How does a small helical protein grip a surface where nonpolar side chains lie among charged groups and exposed backbone? That is the problem posed by this site on a TetR family transcriptional regulator from Actinomycetes. A binder has to cover the greasy patches while leaving nearby polar groups a partner or access to water.

Target sequence: MTETRRSGAETRERILAVAREHFARQGYDRTTIRAIASEAQIDPSMVMRYFGSKEELFTSAASIDLALPDLTAVPVDEVGRTMVTHFVRMWDSDGTLMALLRRAASDAGAAEQMRSMFAAQVARAVAPVCPDPSQVPRRAALAASQLLGIALSRYVLVLPPIVDMTPEEIVDWVAPTVQRYLTAPE

The starting design, a 64-residue minibinder: SNEKKQRRQHIIFLQIQLMRLESQMEEAAKSGEADSEEGKQLRKQYAEWDDKLQKLEKEDADDQ

The binder meets the target mainly through its first helix, with a smaller contribution from its second. Each candidate is made from the working design, the best so far, and compared with it. All structures and binding changes described here are computed predictions, not observations.

Q: Does the W49F substitution enhance binding of the binder to the target?

A: No, predicted binding is about the same. Trp49, on the binder's second helix, rests against target Glu21 and Ala24, and phenylalanine reaches both as well. New contacts appear elsewhere, including a hydrogen bond from binder Gln45 to target Glu21, but bring no net benefit. A smaller aromatic ring seems adequate here, though the working design keeps Trp49.

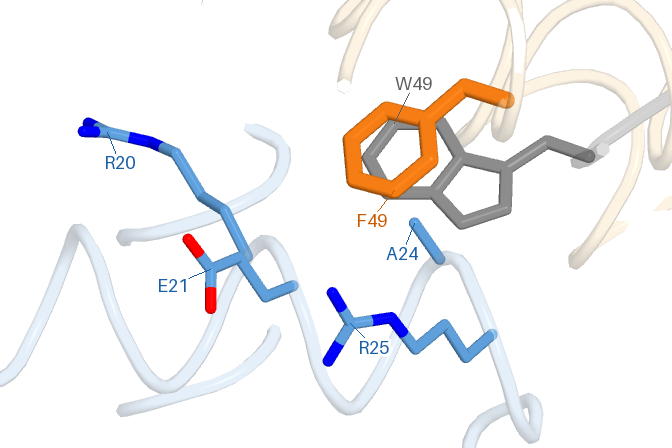
W49F beside target Arg20, Glu21, Ala24 and Arg25, with the old side chain in gray, the new one in orange and target residues in blue. Throughout, dashed lines are the polar contacts of just the one model drawn; the description keeps to bonds found in a majority of the models.

Q: What effect does Q6Y have on how well the binder recognises the target?

A: Predicted recognition improves. Gln6, early in the binder's first helix, lies against target Asp29. Tyrosine keeps that contact and also reaches target Tyr28, so its broad ring probably helps by covering more surface at this end of the site. Q6Y enters the working design.

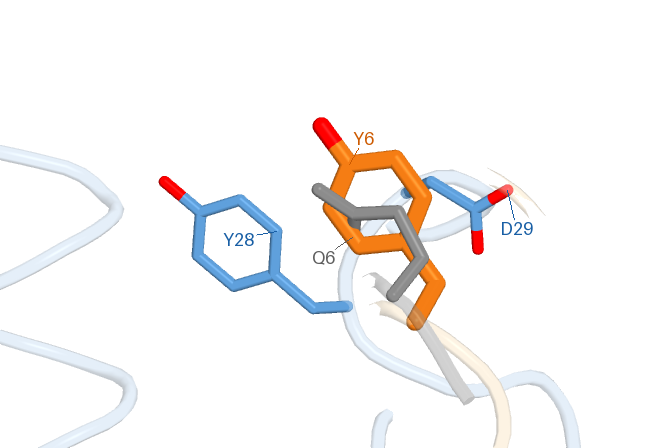
Q6Y with target Tyr28 and Asp29.

Q: Does the candidate with I16F and M19I retain less affinity than the working design?

A: No, it is predicted to hold far more. On the first helix, Ile16 only grazes target Ala62, Leu100 and Gln113, whereas Phe16 settles against target Ala62, Ser63, Ile64, Thr96 and Leu100. Ile19 meets the same target residues as the methionine did: Ala99, Leu100 and Arg103. Nearby, binder Ser23 gains a hydrogen bond to the backbone of target Thr96, while binder Arg20 loses one to the backbone of target Ser63.

The ring plausibly fills a largely nonpolar space that isoleucine leaves open, but the substitutions arrive together, so neither can claim the gain alone. Both are carried forward.

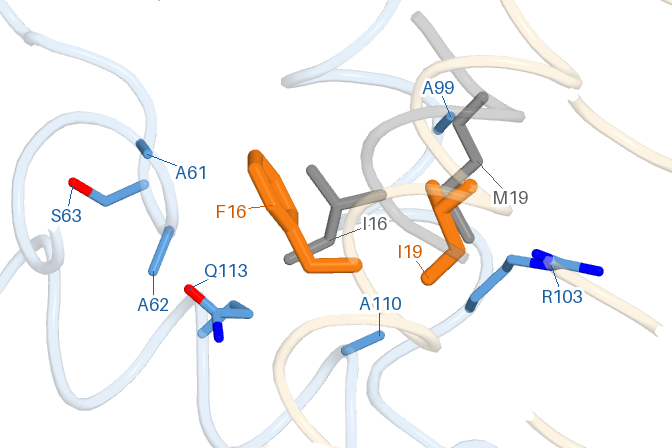
I16F and M19I among target residues including Ala62, Ser63, Ala99, Arg103 and Gln113.

Q: Does the reversal Y6Q enhance binding?

A: No, it reduces predicted binding. The restored glutamine touches target Asp29 and forms a hydrogen bond with it, while tyrosine in this comparison only rests against Asp29. These contacts alone do not explain the loss, but the result agrees with the earlier preference for tyrosine. An added hydrogen bond need not pay, since both partners must give up bonds to water. Tyr6 stays.

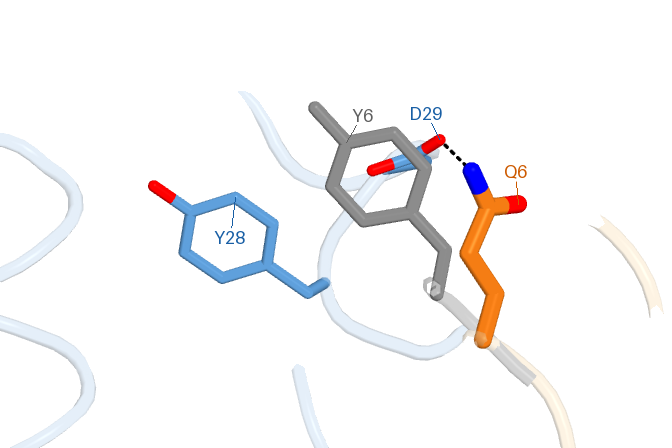
Y6Q with target Tyr28 and Asp29.

Q: How do Q9L and F16L together affect recognition of the target?

A: Recognition suffers greatly in the prediction. Leu9, on the first helix, lies against target Tyr28 and Phe58 just as glutamine did. Leu16 keeps target Ala62 and Leu100 but falls short of Ser63, Ile64 and Thr96. Among other shifts, binder Gln17 loses its hydrogen bond to the backbone of target Ala61.

The reduced coverage suggests that position 16 needs size as well as nonpolar character, although Q9L may share the blame. Neither substitution is kept.

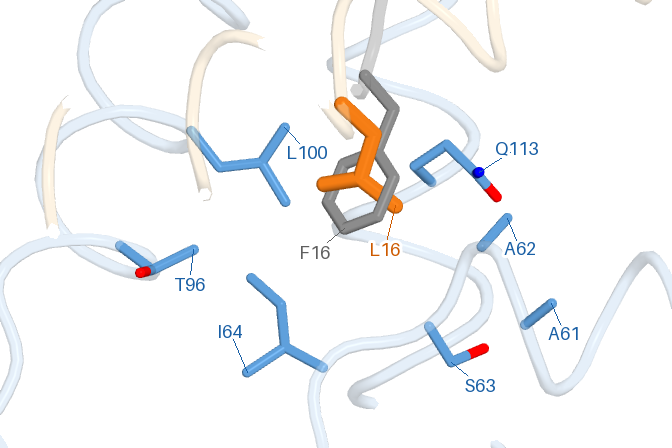
F16L among target residues including Ala62, Ser63, Ile64, Thr96 and Leu100.

Q: Does the candidate with F16M and W49I retain less affinity than the working design?

A: Yes, its predicted affinity is far lower. It gives up both the ring that spans target Ala62, Ile64 and Leu100 and the ring that covers target Arg20, Glu21 and Ala24. The candidate cannot be placed reliably on the target, so its new contacts are unknown. Flexible methionine and branched isoleucine may be poor stand-ins for flat aromatic surfaces, but their effects cannot be separated. The working design is unchanged.

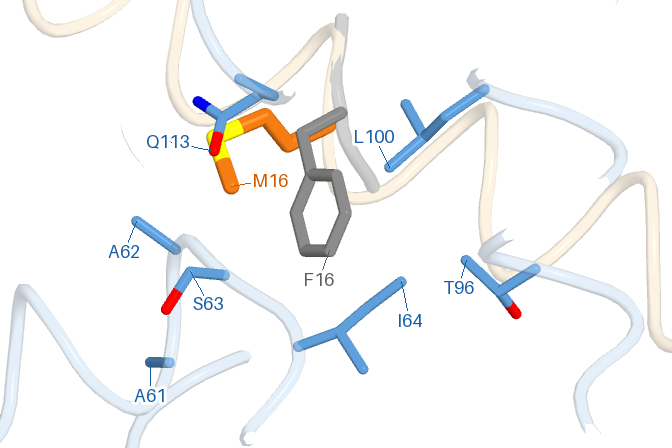
F16M laid onto the earlier design's pose, near target residues including Ala62, Ile64, Thr96 and Leu100.

Q: Does combining F13M with Q17R enhance binding?

A: No, it sharply reduces predicted binding. Phe13, in the middle of the first helix, nestles among target Phe23, Ala24, Phe58, Ala61 and Ala62. One turn along, Gln17 leans on target Arg20 and hydrogen bonds to the backbone of target Ala61.

No dependable bound arrangement emerges for the candidate. Methionine may fit the nonpolar patch less well, and the new arginine could be repelled by target Arg20, but neither idea is tested separately. Phe13 and Gln17 remain.

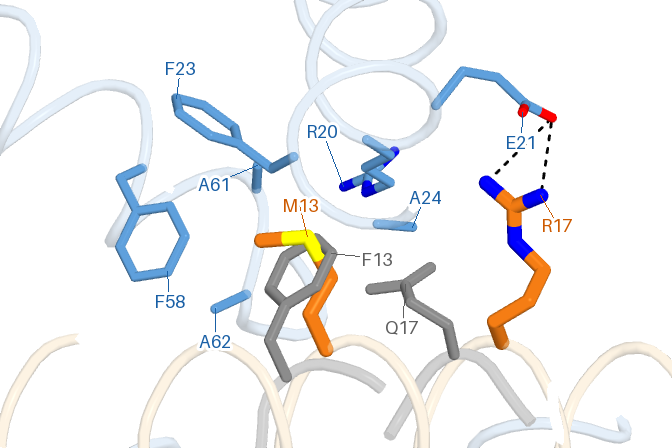
F13M and Q17R with target Arg20, Glu21, Phe23, Ala24, Phe58, Ala61 and Ala62.

Q: What does Q41R do to the binder's recognition of the target?

A: Predicted recognition looks essentially the same. Position 41 is on the second helix, and neither glutamine nor arginine makes lasting contact with the target from there. The added charge is presumably too remote to matter, and the substitution is not adopted.

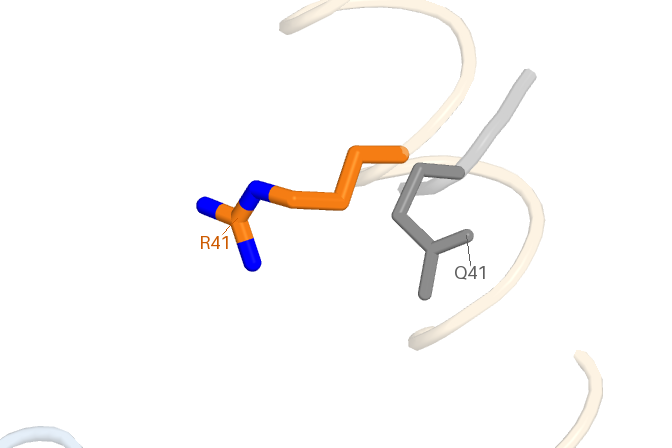
Q41R, with no target residue near enough to be drawn.

Q: Does the W49V candidate retain less affinity than the working design?

A: Yes, it is expected to retain far less. Trp49 covers target Arg20, Glu21 and Ala24, whereas valine has no stable hold on the target. Binder Arg20 also slips away from target Thr96. Since phenylalanine was tolerated here earlier, the likely fault is that valine is too short to reach across from the second helix. Trp49 stays.

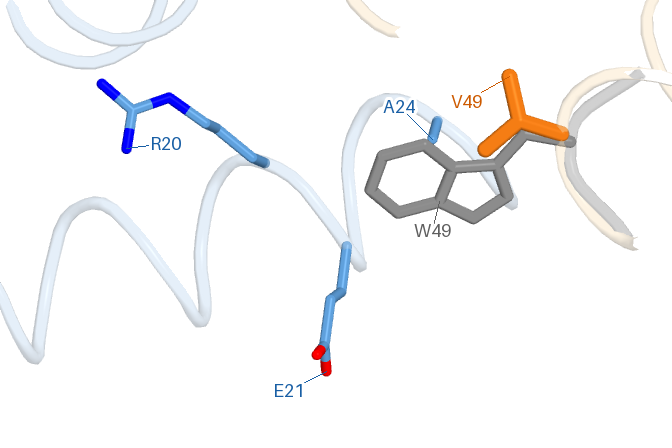
W49V with target Arg20, Glu21 and Ala24.

Q: Does Q45L enhance binding of the binder to the target?

A: Yes, it enhances predicted binding. Gln45, on the second helix, only brushes target Glu21, and leucine makes no persistent target contact, so the contacts do not account for the gain. Leucine favors helices and might steady the turn preceding binder Trp49, but that is conjecture. Q45L joins the working design.

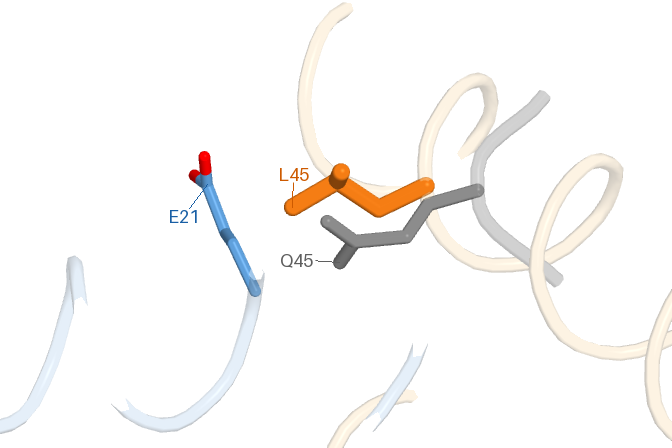
Q45L with target Glu21.

Q: Can you help me understand the effect of H10V on recognition?

A: Predicted recognition suffers badly. His10, on the first helix, hydrogen bonds to the backbone of target Phe23 and Ala24 while fitting against Ala24, Gln26 and Gly27. Here a target helix gives way to a loop, an arrangement that often leaves backbone carbonyls available. Valine's side chain cannot donate a hydrogen bond, which may explain the loss, though the candidate's placement is too uncertain to show its contacts. His10 is kept.

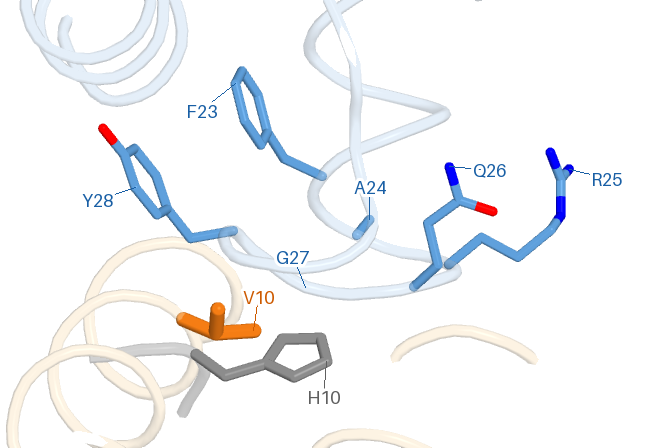
H10V beside the target stretch from Phe23 to Tyr28.

Q: Does the candidate with H10N and W49Y retain less affinity than the working design?

A: Yes, it is predicted to retain less. Asn10 touches target Gly27 and bonds to the backbone of Tyr28 instead of Phe23 and Ala24. Tyr49 keeps target Ala24 but loses Arg20 and Glu21. Elsewhere, binder Glu48 gains a salt bridge with target Arg25, and binder Gln9 parts from target Tyr28.

The new polar contacts apparently fail to replace what is lost, and either substitution could be responsible. Neither is carried forward.

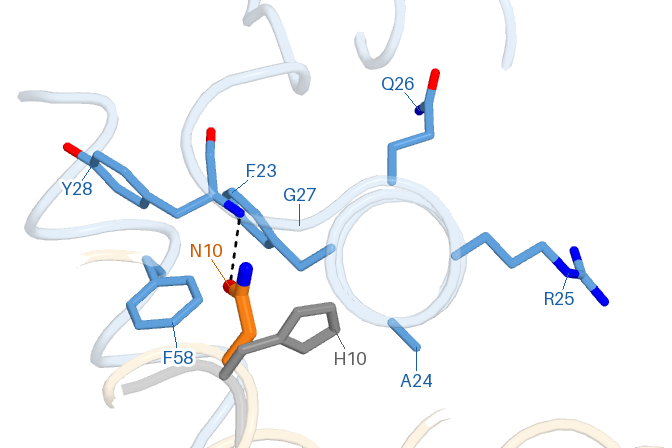
H10N beside target Phe23 through Tyr28, and Phe58.

Q: Does pairing F13I with E22D enhance binding?

A: No, modelled binding falls steeply. Ile13 touches all the target residues that phenylalanine did, plus Arg20, although having the same neighbours does not guarantee as snug a fit. Farther along the first helix, Glu22 forms a salt bridge with target Arg103 that the shorter aspartate does not make. Binder Gln17 also loses its bond to the backbone of target Ala61.

The cost could come from the changed shape, the missing charge pair or both. The working design keeps Phe13 and Glu22.

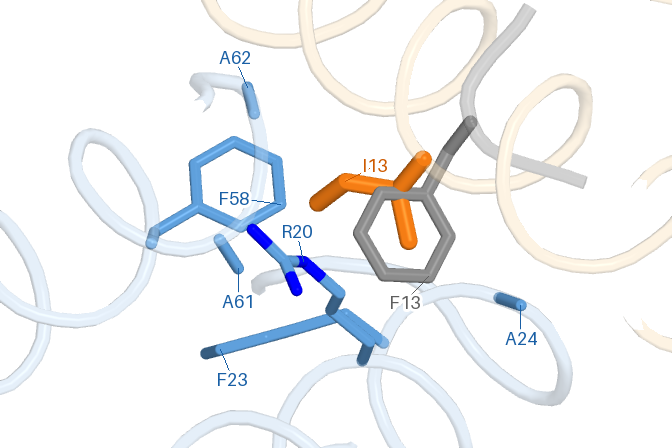
F13I with target Arg20, Phe23, Ala24, Phe58, Ala61 and Ala62.

Q: How does H10E change the binder's recognition of the target?

A: Recognition is predicted to suffer severely, and no trustworthy structure of the complex results. Histidine can donate a hydrogen bond to the backbone carbonyls at target Phe23 and Ala24. Charged glutamate can only accept such bonds, so it is probably a poor partner for those oxygens despite being polar. His10 remains.

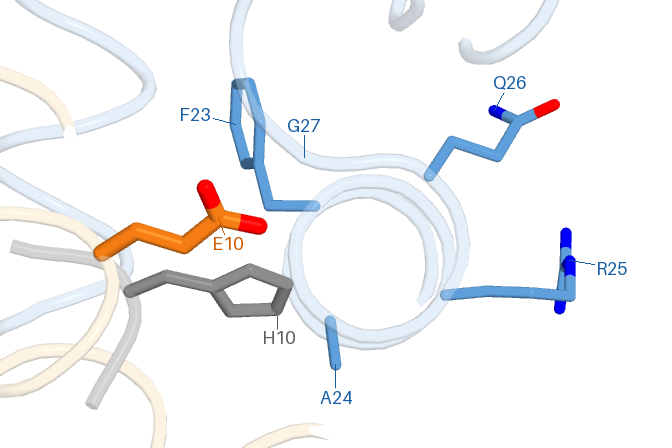
H10E beside the target stretch from Phe23 to Gly27.

Q: Does the W49R candidate retain less affinity than the working design?

A: Yes, its computed affinity is much lower. Arginine keeps tryptophan's contact with target Ala24 but loses Arg20 and Glu21, and forms no salt bridge with that glutamate. Length alone is apparently insufficient: this patch seems to prefer a broad ring, and target Arg20 may disfavor another positive charge. Trp49 is retained.

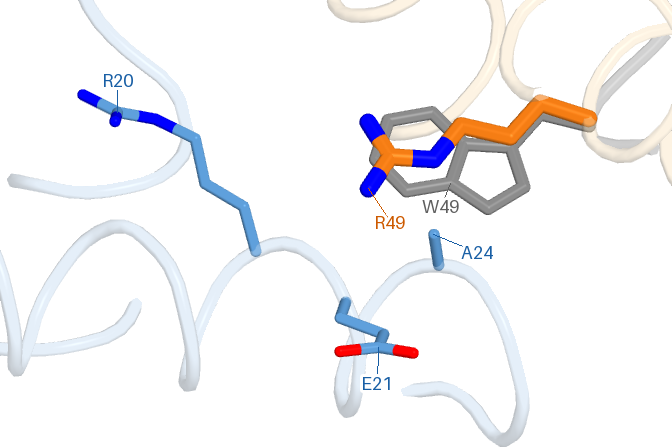
W49R with target Arg20, Glu21 and Ala24.

Q: Does R20E in the binder enhance binding?

A: No, it greatly reduces predicted binding. Binder Arg20, on the first helix, lies close to the target's own Arg20, so reversing its charge might look attractive. Yet glutamate forms no salt bridge there. It keeps the contact with target Thr96 and loses the one with target Arg20, while binder Gln17 loses its bond to the backbone of target Ala61.

The long arginine side chain may provide packing that outweighs the repulsion. It stays in the working design.

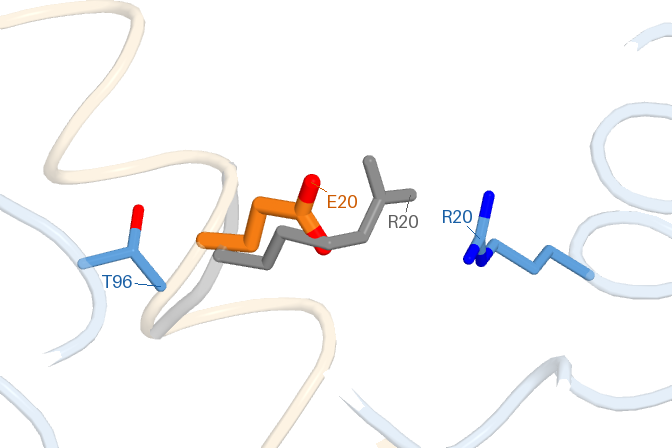
Binder substitution R20E with target Arg20 and Thr96.

Q: What is the effect of H10S on how well the binder recognises the target?

A: Predicted recognition suffers heavily. Serine merely skims target Gly27 and Tyr28, and histidine's bonds to the backbone of target Phe23 and Ala24 are gone. A new hydrogen bond from binder Lys52 to the backbone of target Arg25 does not make up the difference. Serine can donate a hydrogen bond, so the position appears to need histidine's reach and shape too. His10 stays.

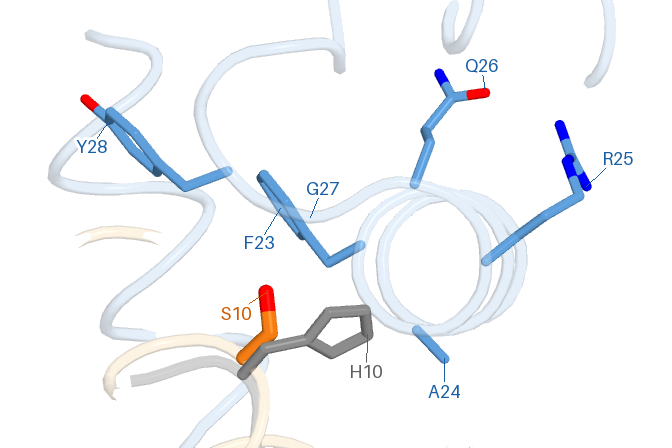
H10S beside the target stretch from Phe23 to Tyr28.

The best design overall carries Q6Y, I16F, M19I and Q45L. It is predicted to bind far better than the starting design, and its interface is modelled with confidence.

Final sequence: SNEKKYRRQHIIFLQFQLIRLESQMEEAAKSGEADSEEGKQLRKLYAEWDDKLQKLEKEDADDQ

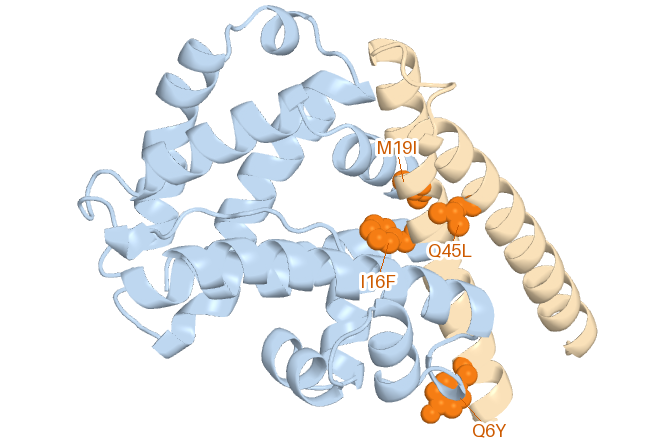
The whole final complex, with the target in pale blue, the binder in pale orange and the side chains that differ from the start as orange spheres.

The predictions favor a first helix that presents aromatic rings along the site: Tyr6 at target Tyr28 and Asp29, Phe13 against target Phe23 and Phe58, and Phe16, accompanied by Ile19, around target Leu100. The evidence for positions 13, 16 and 19 comes only from paired substitutions. Among polar residues, the clearest preferences are for His10, bonded to the target backbone, and for arginine over glutamate at binder position 20. The favored design also keeps Gln17 bonded to the backbone of target Ala61 and Glu22 paired with target Arg103. On the second helix, the predictions favor tryptophan or phenylalanine at position 49 and leucine at 45.

They argue against replacing the interface rings with small, branched or charged side chains, giving up histidine's backbone hydrogen bonds, or reversing a charge simply because a like charge sits nearby.